Researcher: What is the target, and where does the binder sit?

Modeller: It is dihydroneopterin triphosphate diphosphatase from Pseudomonadota. The site spans strands, loops and a helical stretch, mixing aromatic side chains with mostly positive charges.

Researcher: The target sequence is: MSGKKKIPISVLVVIHDVDKNILLLERSDKKGYWQSVTGSLDSYREPLFDAAKRELKEETGIDADRFELKDWNIARHFKIFRHWAHRYPEDVKFNREYFFSILIPKDLQIKLSPREHSSYCWLNSAEAIERCFSWTNKEAIRDLVKHSSSSK

The starting minibinder, of 78 residues, is: MEFWERHGFSSLEELMEWFFNPLFDAIRLIESREEIQRVFERRFERFLRRFGITDEELIAMMREEFLEGIELYLAQRQ

In silico complex, binder last:
């Protein structure tokens, strides 16, 4: 685990139901820290869509092929701190994060990976924005709500 | 033992998330660069005190790097 360099490209998948309730997962390594499904690519050649499906399956047990996984074609960057960023290649200054969403029924059985997440909850979008930790996750949930309003 | 580990963080990434995510939330709707700078400096000073960082050369390097992170956020916020 340690000593392997992470690829500075990741996916984030907002999991929601028809009413735009949001599924958040609590990190096992940091109690009280809630997030959507997220993870780095396994190789530079891994298609983003495949990474999103893989992370969904690994973290929640969701088979994305049963549902509508949407690629937003949107990326955001966040800074990697060079002097202390031993998990990324030394020349890397930024992580590029791509956004997806998936519509599932609220009663779908969720199977967490206990190594990664200890619990999950469904929240309305306003509560989810407040509860989730990272700014890119908050922006993704805001984007979902804005997009939904436009399409109605 | 790395200093972030002595303070209960499992990685530097976790420490940076702990500092930046609340900062970004606090400045999300602030347009004034002067006000943004004041919010940052207050939080950065608290960070330095919390972790006992007093080496001026290190502080200058950290400030520059942290400000780069803020500029990246400001360029992308909705």
């Amino acid at each position: 685990m340690s000593g392997k360099k992470k690829i500075p490209i990741s996916v984030l998948v907002v999991i929601h139901d028809v009413d735009k309730n949001i599924l958040l997962l609590e990190r096992s390594d940091k109690k009280g820290y809630w997030q959507s499904v997220t993870g780095s690519l396994d190789s530079y050649r891994e298609p983003l869509f495949d990474a999103a499906k893989r992370e969904l399956k690994e973290e929640t047990g969701i088979d994305a092929d049963r549902f509508e996984l949407k690629d937003w074609n949107i990326a955001r960057h966040f800074k990697i701190f060079r002097h202390w960023a031993h998990r990324y290649p030394e020349d890397v200054k930024f992580n590029r994060e791509y956004f997806f969403s998936i519509l599932i029924p609220k009663d779908l059985q969720i199977k967490l990976s206990p190594r990664e997440h200890s619990s999950y909850c469904w929240l309305n979008s306003a509560e989810a924005i407040e509860r989730c930790f990272s700014w890119t996750n908050k922006e993704a949930i805001r984007d979902l709500v804005k997009h939904s309003s436009s399409s109605k | 033992m790395e200093f972030w580990e002595r303070h209960g963080f499992s990685s530097l990434e976790e420490l940076m998330e702990w500092f930046f995510n609340p900062l970004f939330d606090a400045i999300r709707l602030i347009e004034s660069r002067e006000e943004i700078q004041r919010v940052f400096e207050r939080r950065f000073e608290r960070f330095l005190r919390r972790f006992g960082i007093t080496d001026e050369e290190l502080i200058a390097m950290m400030r520059e790097e942290f400000l780069e992170g803020i500029e990246l956020y400001l360029a992308q916020r909705q």

Modeller: All structures here, and all verdicts on whether a mutation helps, harms or leaves binding alone, are computed rather than measured. Each variant builds on the best design so far, the template, and is compared with it.

Researcher: What does F66T/G69Y do?

Modeller: In binder helix 4, Phe66 rests on the target's Phe81, and Gly69 grazes its Lys79. The pair is predicted to stabilize the complex greatly and enters the template. Thr66 makes no lasting contact, while Tyr69 meets target Phe78, Lys79 and Trp135, hydrogen-bonding to the tryptophan. Replacing glycine may fill space or steady the helix, but neither mutation is isolated.

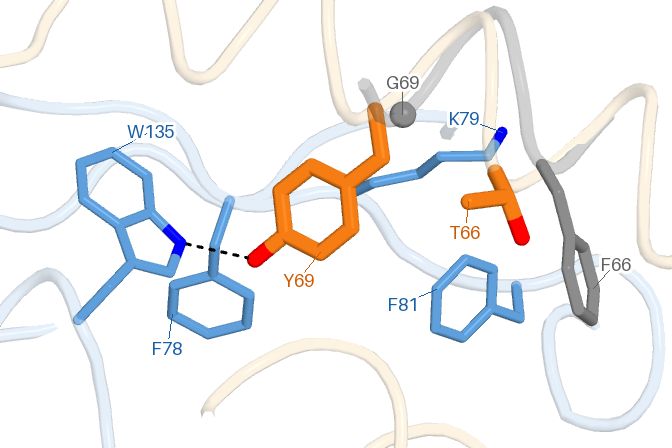
G69Y/F66T beside target Phe78, Lys79, Phe81 and Trp135, with old side chains gray, new ones orange and target residues blue. Only one of the repeated predictions is pictured each time, with dashes for its possible hydrogen bonds; some don't hold up in repeat predictions, and the text doesn't count them.

Researcher: And E13R/E17Q, in helix 2?

Modeller: Glu13 hydrogen-bonds to target Trp84, and Glu17 touches target Phe133. Predicted affinity is much lower. Both replacements keep those neighbors, but the hydrogen bond disappears. Making the binder more positive may suit this basic site poorly.

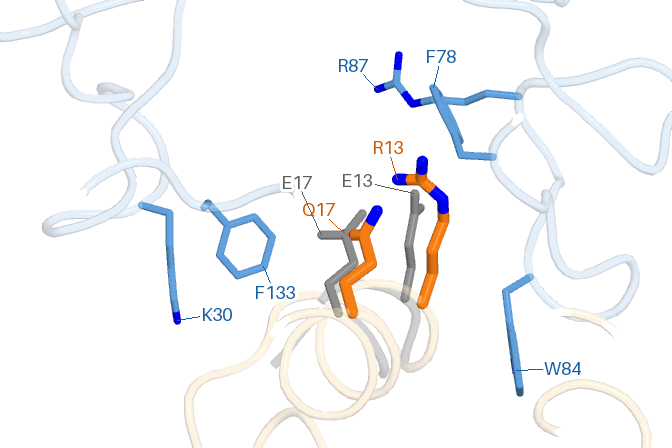
E13R/E17Q with target Lys30, Trp84, Arg87 and Phe133.

Researcher: What about E13W/Y69I?

Modeller: Glu13 and Tyr69 hydrogen-bond to target Trp84 and Trp135, respectively. This is a far poorer predicted binder, with no reliable placement. Tryptophan's bulk or isoleucine's branching might fit badly.

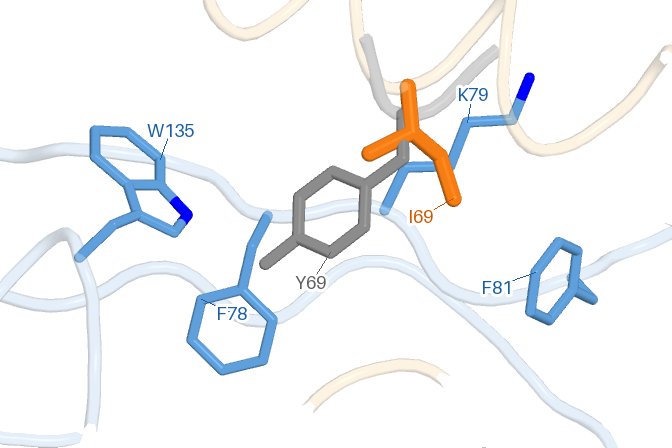
Y69I with target Phe78, Lys79, Phe81 and Trp135.

Researcher: How does E13M/F24M fare?

Modeller: Glu13 bonds to target Trp84, while Phe24, also in helix 2, leans on target Trp135. Predicted affinity is lower. Met13 touches target Phe81 and Trp84, and Met24 still reaches Trp135. Flexible methionines may not make up for a lost hydrogen bond and ring.

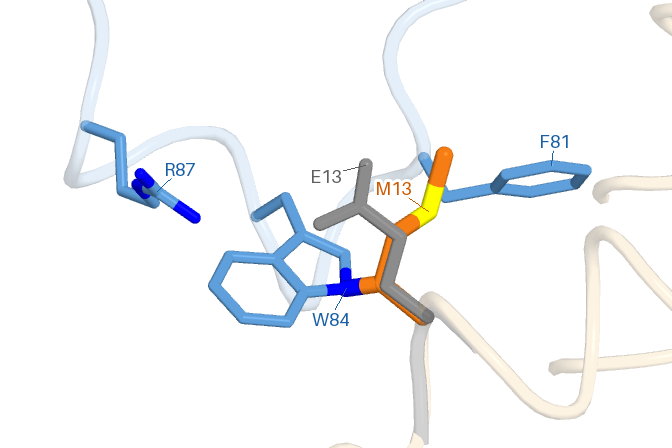
E13M with target Phe81, Trp84 and Arg87.

Researcher: And N21W/E68D?

Modeller: Asn21 in helix 2 touches target Phe133 and Ser134 and hydrogen-bonds to the Trp135 backbone; Glu68 in helix 4 forms a salt bridge with target Lys79. The pair is predicted to be severely damaging, leaving the binding geometry uncertain. Tryptophan may crowd a spot suited to a small amide.

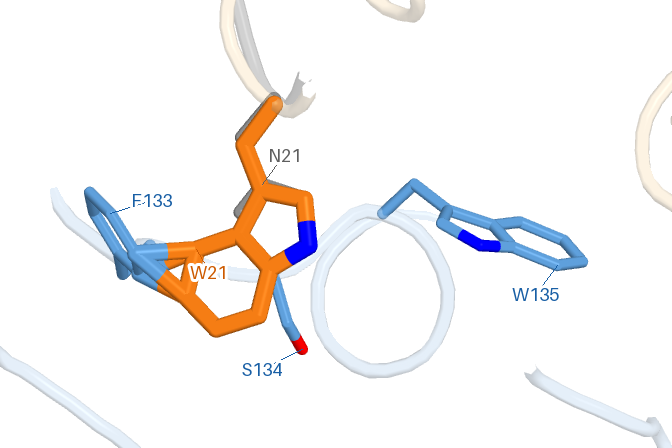
N21W with target Phe133, Ser134 and Trp135.

Researcher: What happens with E17L/F24Y?

Modeller: Glu17 lies against target Phe133, and Phe24 against target Trp135. The variant is a better predicted binder and becomes the template. Leu17 spans target Phe81 and Phe133. Tyr24 touches target Trp135, Lys138 and Glu139, and hydrogen-bonds to Glu139 and Arg142. Leucine plausibly suits its aromatic neighbors, while tyrosine keeps a ring and adds a polar tip; either could help.

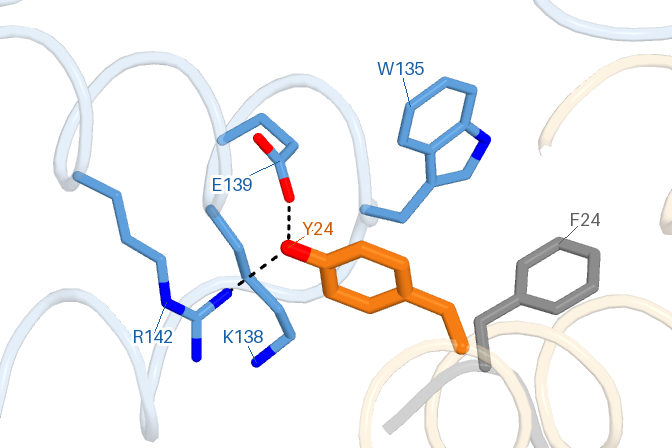
F24Y with target Trp135, Lys138, Glu139 and Arg142.

Researcher: And Y69F/L72D, in helix 4?

Modeller: Tyr69 contacts target Phe78, Lys79, Phe81 and Trp135; Leu72 nestles among target His77, Phe78, Lys79 and Phe94. The pair is predicted to destabilize the complex strongly. Phe69 loses Phe78 and the Trp135 hydrogen bond, and Asp72 retains only Phe94. A short carboxylate probably suits that largely aromatic patch poorly.

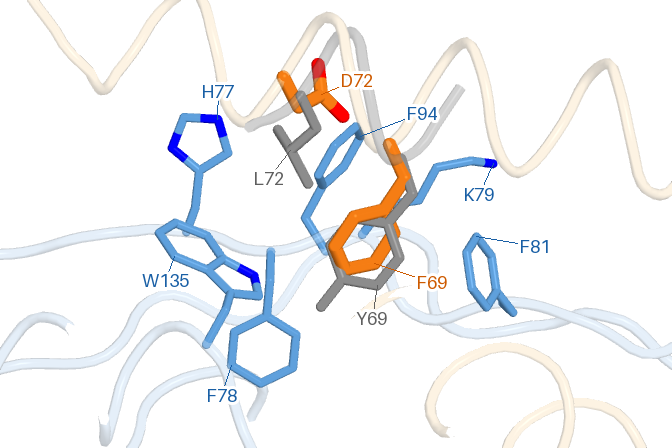
Y69F/L72D with target His77, Phe78, Phe94 and Trp135.

Researcher: What of E13D/R28M?

Modeller: Glu13 now touches target Phe81, and Arg28 in helix 2 lies against target Arg142 despite their like charges. Predicted affinity is far lower. No dependable structure emerges, so contacts cannot explain why.

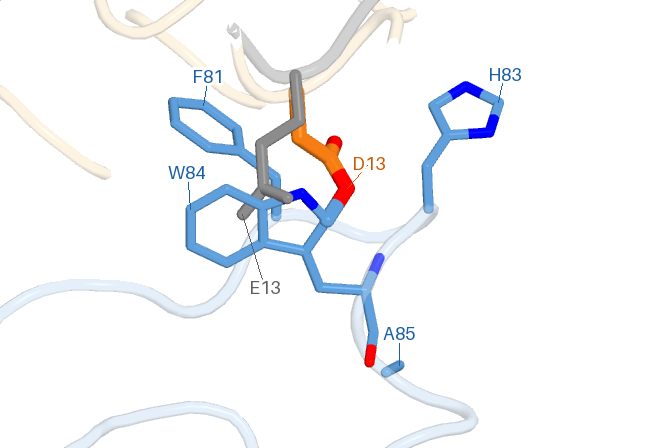
E13D with target Phe81, His83, Trp84 and Ala85.

Researcher: And M16L/R28W?

Modeller: Met16 in helix 2 rests on target Phe81, and Arg28 on target Arg142. This variant is a much poorer predicted binder and cannot be placed reliably. Arg28 may be more useful than its charge suggests, though both its replacements come with another mutation.

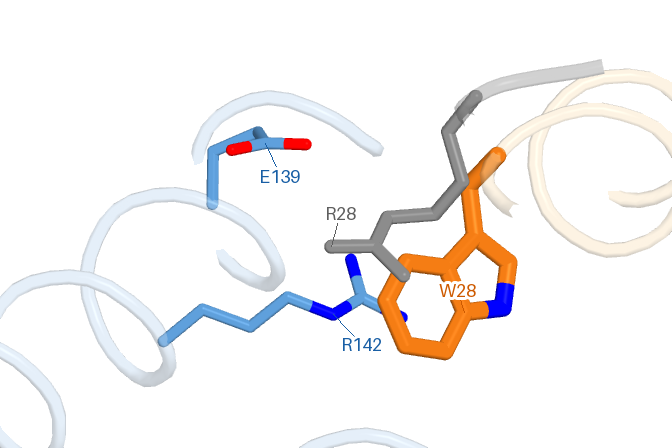
R28W with target Glu139 and Arg142.

Researcher: How about E65I/L72V?

Modeller: Glu65 in helix 4 touches target Phe81, pairs with Lys79 and hydrogen-bonds to His83; Leu72 occupies the patch around target Phe78. The mutations are predicted to be very damaging. Ile65 keeps only Phe81, and Val72 only target Phe94. Lost polar bonds and shorter reach are likely causes.

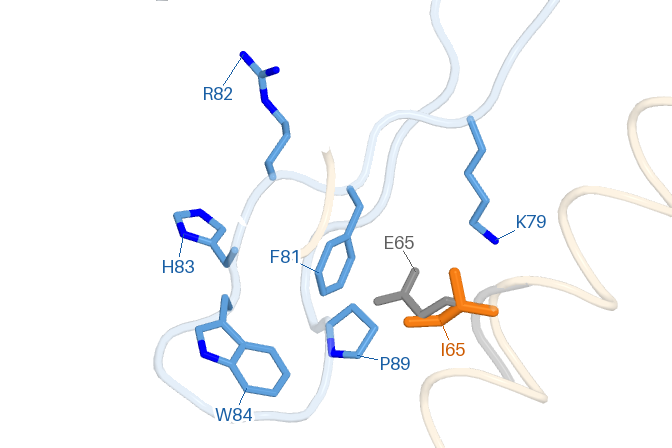
E65I with target Lys79, Phe81 and His83.

Researcher: And E65Y/L72H?

Modeller: Glu65 and Leu72 both touch target Lys79, the glutamate through a salt bridge. Predicted affinity is much lower, with no trustworthy arrangement. Rings may be poor substitutes for that charge and aliphatic packing.

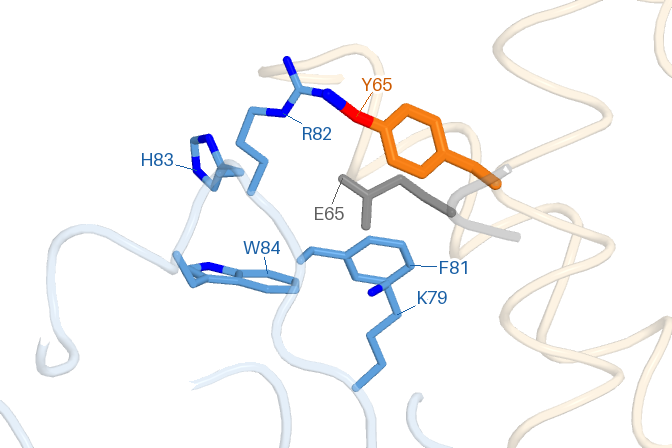
E65Y with target Lys79, Phe81 and His83.

Researcher: What does E14R/E65R do?

Modeller: Glu14 in helix 2 touches target Lys30 and hydrogen-bonds to target Tyr33, while Glu65 pairs with target Lys79. These reversals are predicted to destabilize the complex greatly. The binder's position is unresolved, but repulsion from those lysines is plausible.

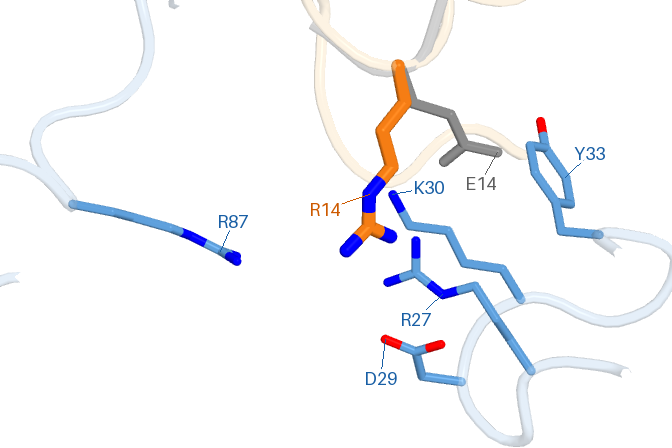
E14R, overlaid on the template's pose, with target Lys30 and Tyr33.

Researcher: And D25N/Y69F?

Modeller: Asp25 in helix 2 forms salt bridges with target Lys138 and Arg142; Tyr69 hydrogen-bonds to target Trp135. The result is a far poorer predicted binder. Asn25 has just a hydrogen bond to Arg142, and Phe69 touches only Trp135. Lost charge pairing, reduced packing or both may be responsible.

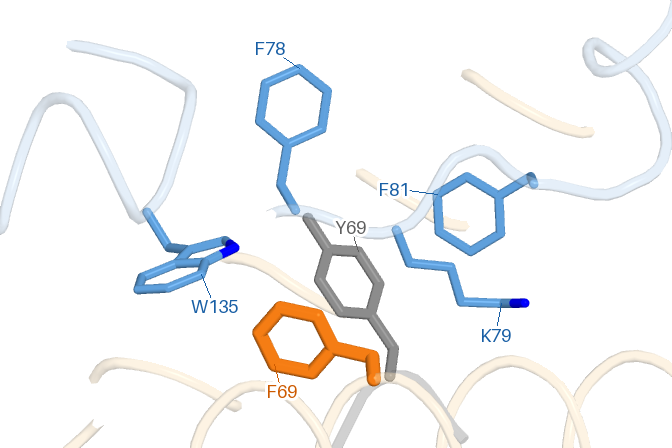
Y69F with target Phe78, Lys79, Phe81 and Trp135.

Researcher: What about E13D/L17E?

Modeller: Both original residues touch target Phe81, and Leu17 also meets target Phe133. Predicted affinity is lower. Asp13 gains hydrogen bonds to target Trp84, and Glu17 keeps leucine's neighbors. Those rings may prefer a nonpolar partner, though aspartate could share the blame.

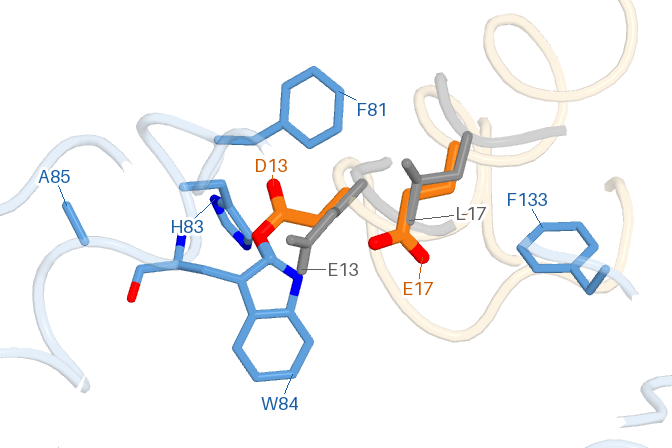
E13D/L17E with target Phe81, His83, Trp84 and Phe133.

Researcher: And L17V/E65K?

Modeller: Leu17 spans target Phe81 and Phe133, and Glu65 pairs with target Lys79. The combination is predicted to be severely damaging and yields no credible placement. Valine may fall short, and the new lysine may repel Lys79.

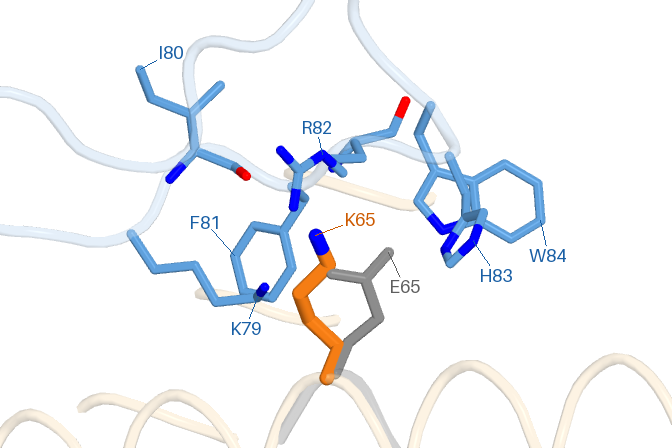
E65K, overlaid on the template's pose, with target Lys79, Phe81 and Arg82.

Researcher: How does E65W/Y69Q fare?

Modeller: Glu65 bonds with target Lys79 and His83, and Tyr69 with target Trp135. This is a poorer predicted binder. Both replacements hydrogen-bond to the Lys79 backbone; Trp65 touches target Lys79 and Phe81, and Gln69 target Phe78. These contacts may not repay the lost salt bridge.

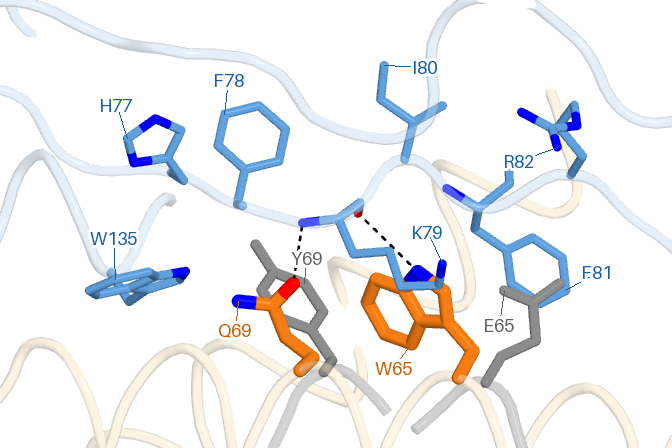
E65W/Y69Q with target Phe78, Lys79, Phe81 and Trp135.

Researcher: What happens with E14S/M16R?

Modeller: Glu14 contacts target Lys30 and Tyr33, and Met16 target Phe81. Predicted affinity is far lower, and the new contacts are uncertain. Removing an acid and putting a charge in place of a nonpolar contact may both hurt.

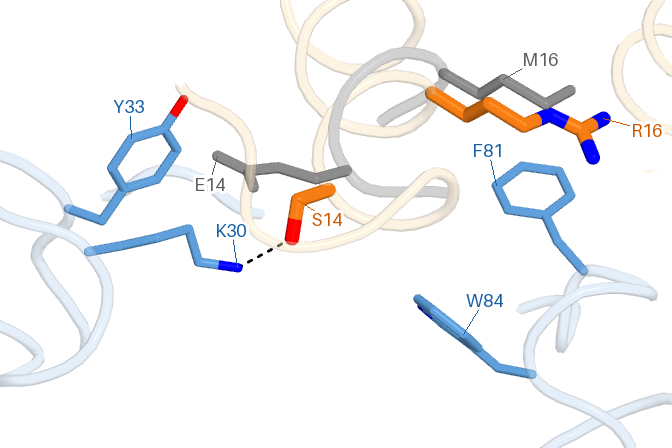
E14S/M16R with target Lys30, Tyr33, Phe81 and Trp84.

Researcher: And P22G/Y69A?

Modeller: Pro22 in helix 2 has no persistent target contact, while Tyr69 meets target Phe78, Lys79, Phe81 and Trp135. The pair is predicted to be advantageous and is carried forward. Gly22 also lacks a steady partner, and Ala69 keeps Lys79 and Phe81. Binder Trp18 and Met62 gain contacts with target Phe133 and Trp84, respectively, although binder Asp25 loses its salt bridges. Contacts alone do not explain the gain. Removing proline may let helix 2 settle differently, and alanine favors helices, but their effects are not separated.

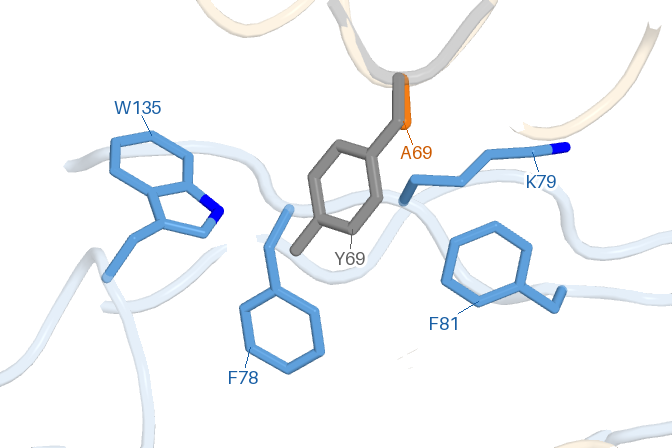
Y69A with target Phe78, Lys79, Phe81 and Trp135.

Researcher: Which design is best overall?

Modeller: The one carrying E17L/P22G/F24Y/F66T/G69A, a far better predicted binder than the start, with a confidently modelled interface: MEFWERHGFSSLEELMLWFFNGLYDAIRLIESREEIQRVFERRFERFLRRFGITDEELIAMMREETLEAIELYLAQRQ

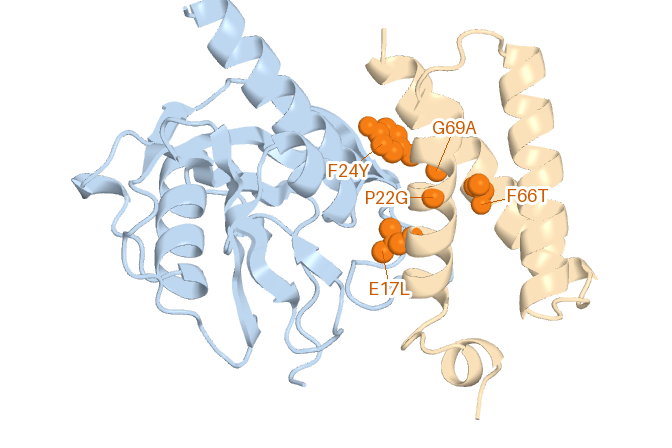
The final complex, target pale blue and binder pale orange, with side chains that differ from the start as orange spheres.

Researcher: What does this target want from a binder?

Modeller: In binder helix 2, the predictions favor nonpolar Met16 and Leu17 against target Phe81, a small amide at 21 for the target's Trp135 backbone, and tyrosine at 24 reaching its Glu139 and Arg142. In helix 4, they favor leucine at 72 among the target's rings, while alanine suffices at 69, at least alongside Gly22. Glutamates at binder positions 13, 14, 65 and 68 complement target Arg87, Lys30, Arg82 and Lys79. Paired mutations leave individual credit uncertain, but the predictions disfavor making 13 or 14 positive, replacing Glu65, enlarging Asn21, or making position 72 shorter or polar.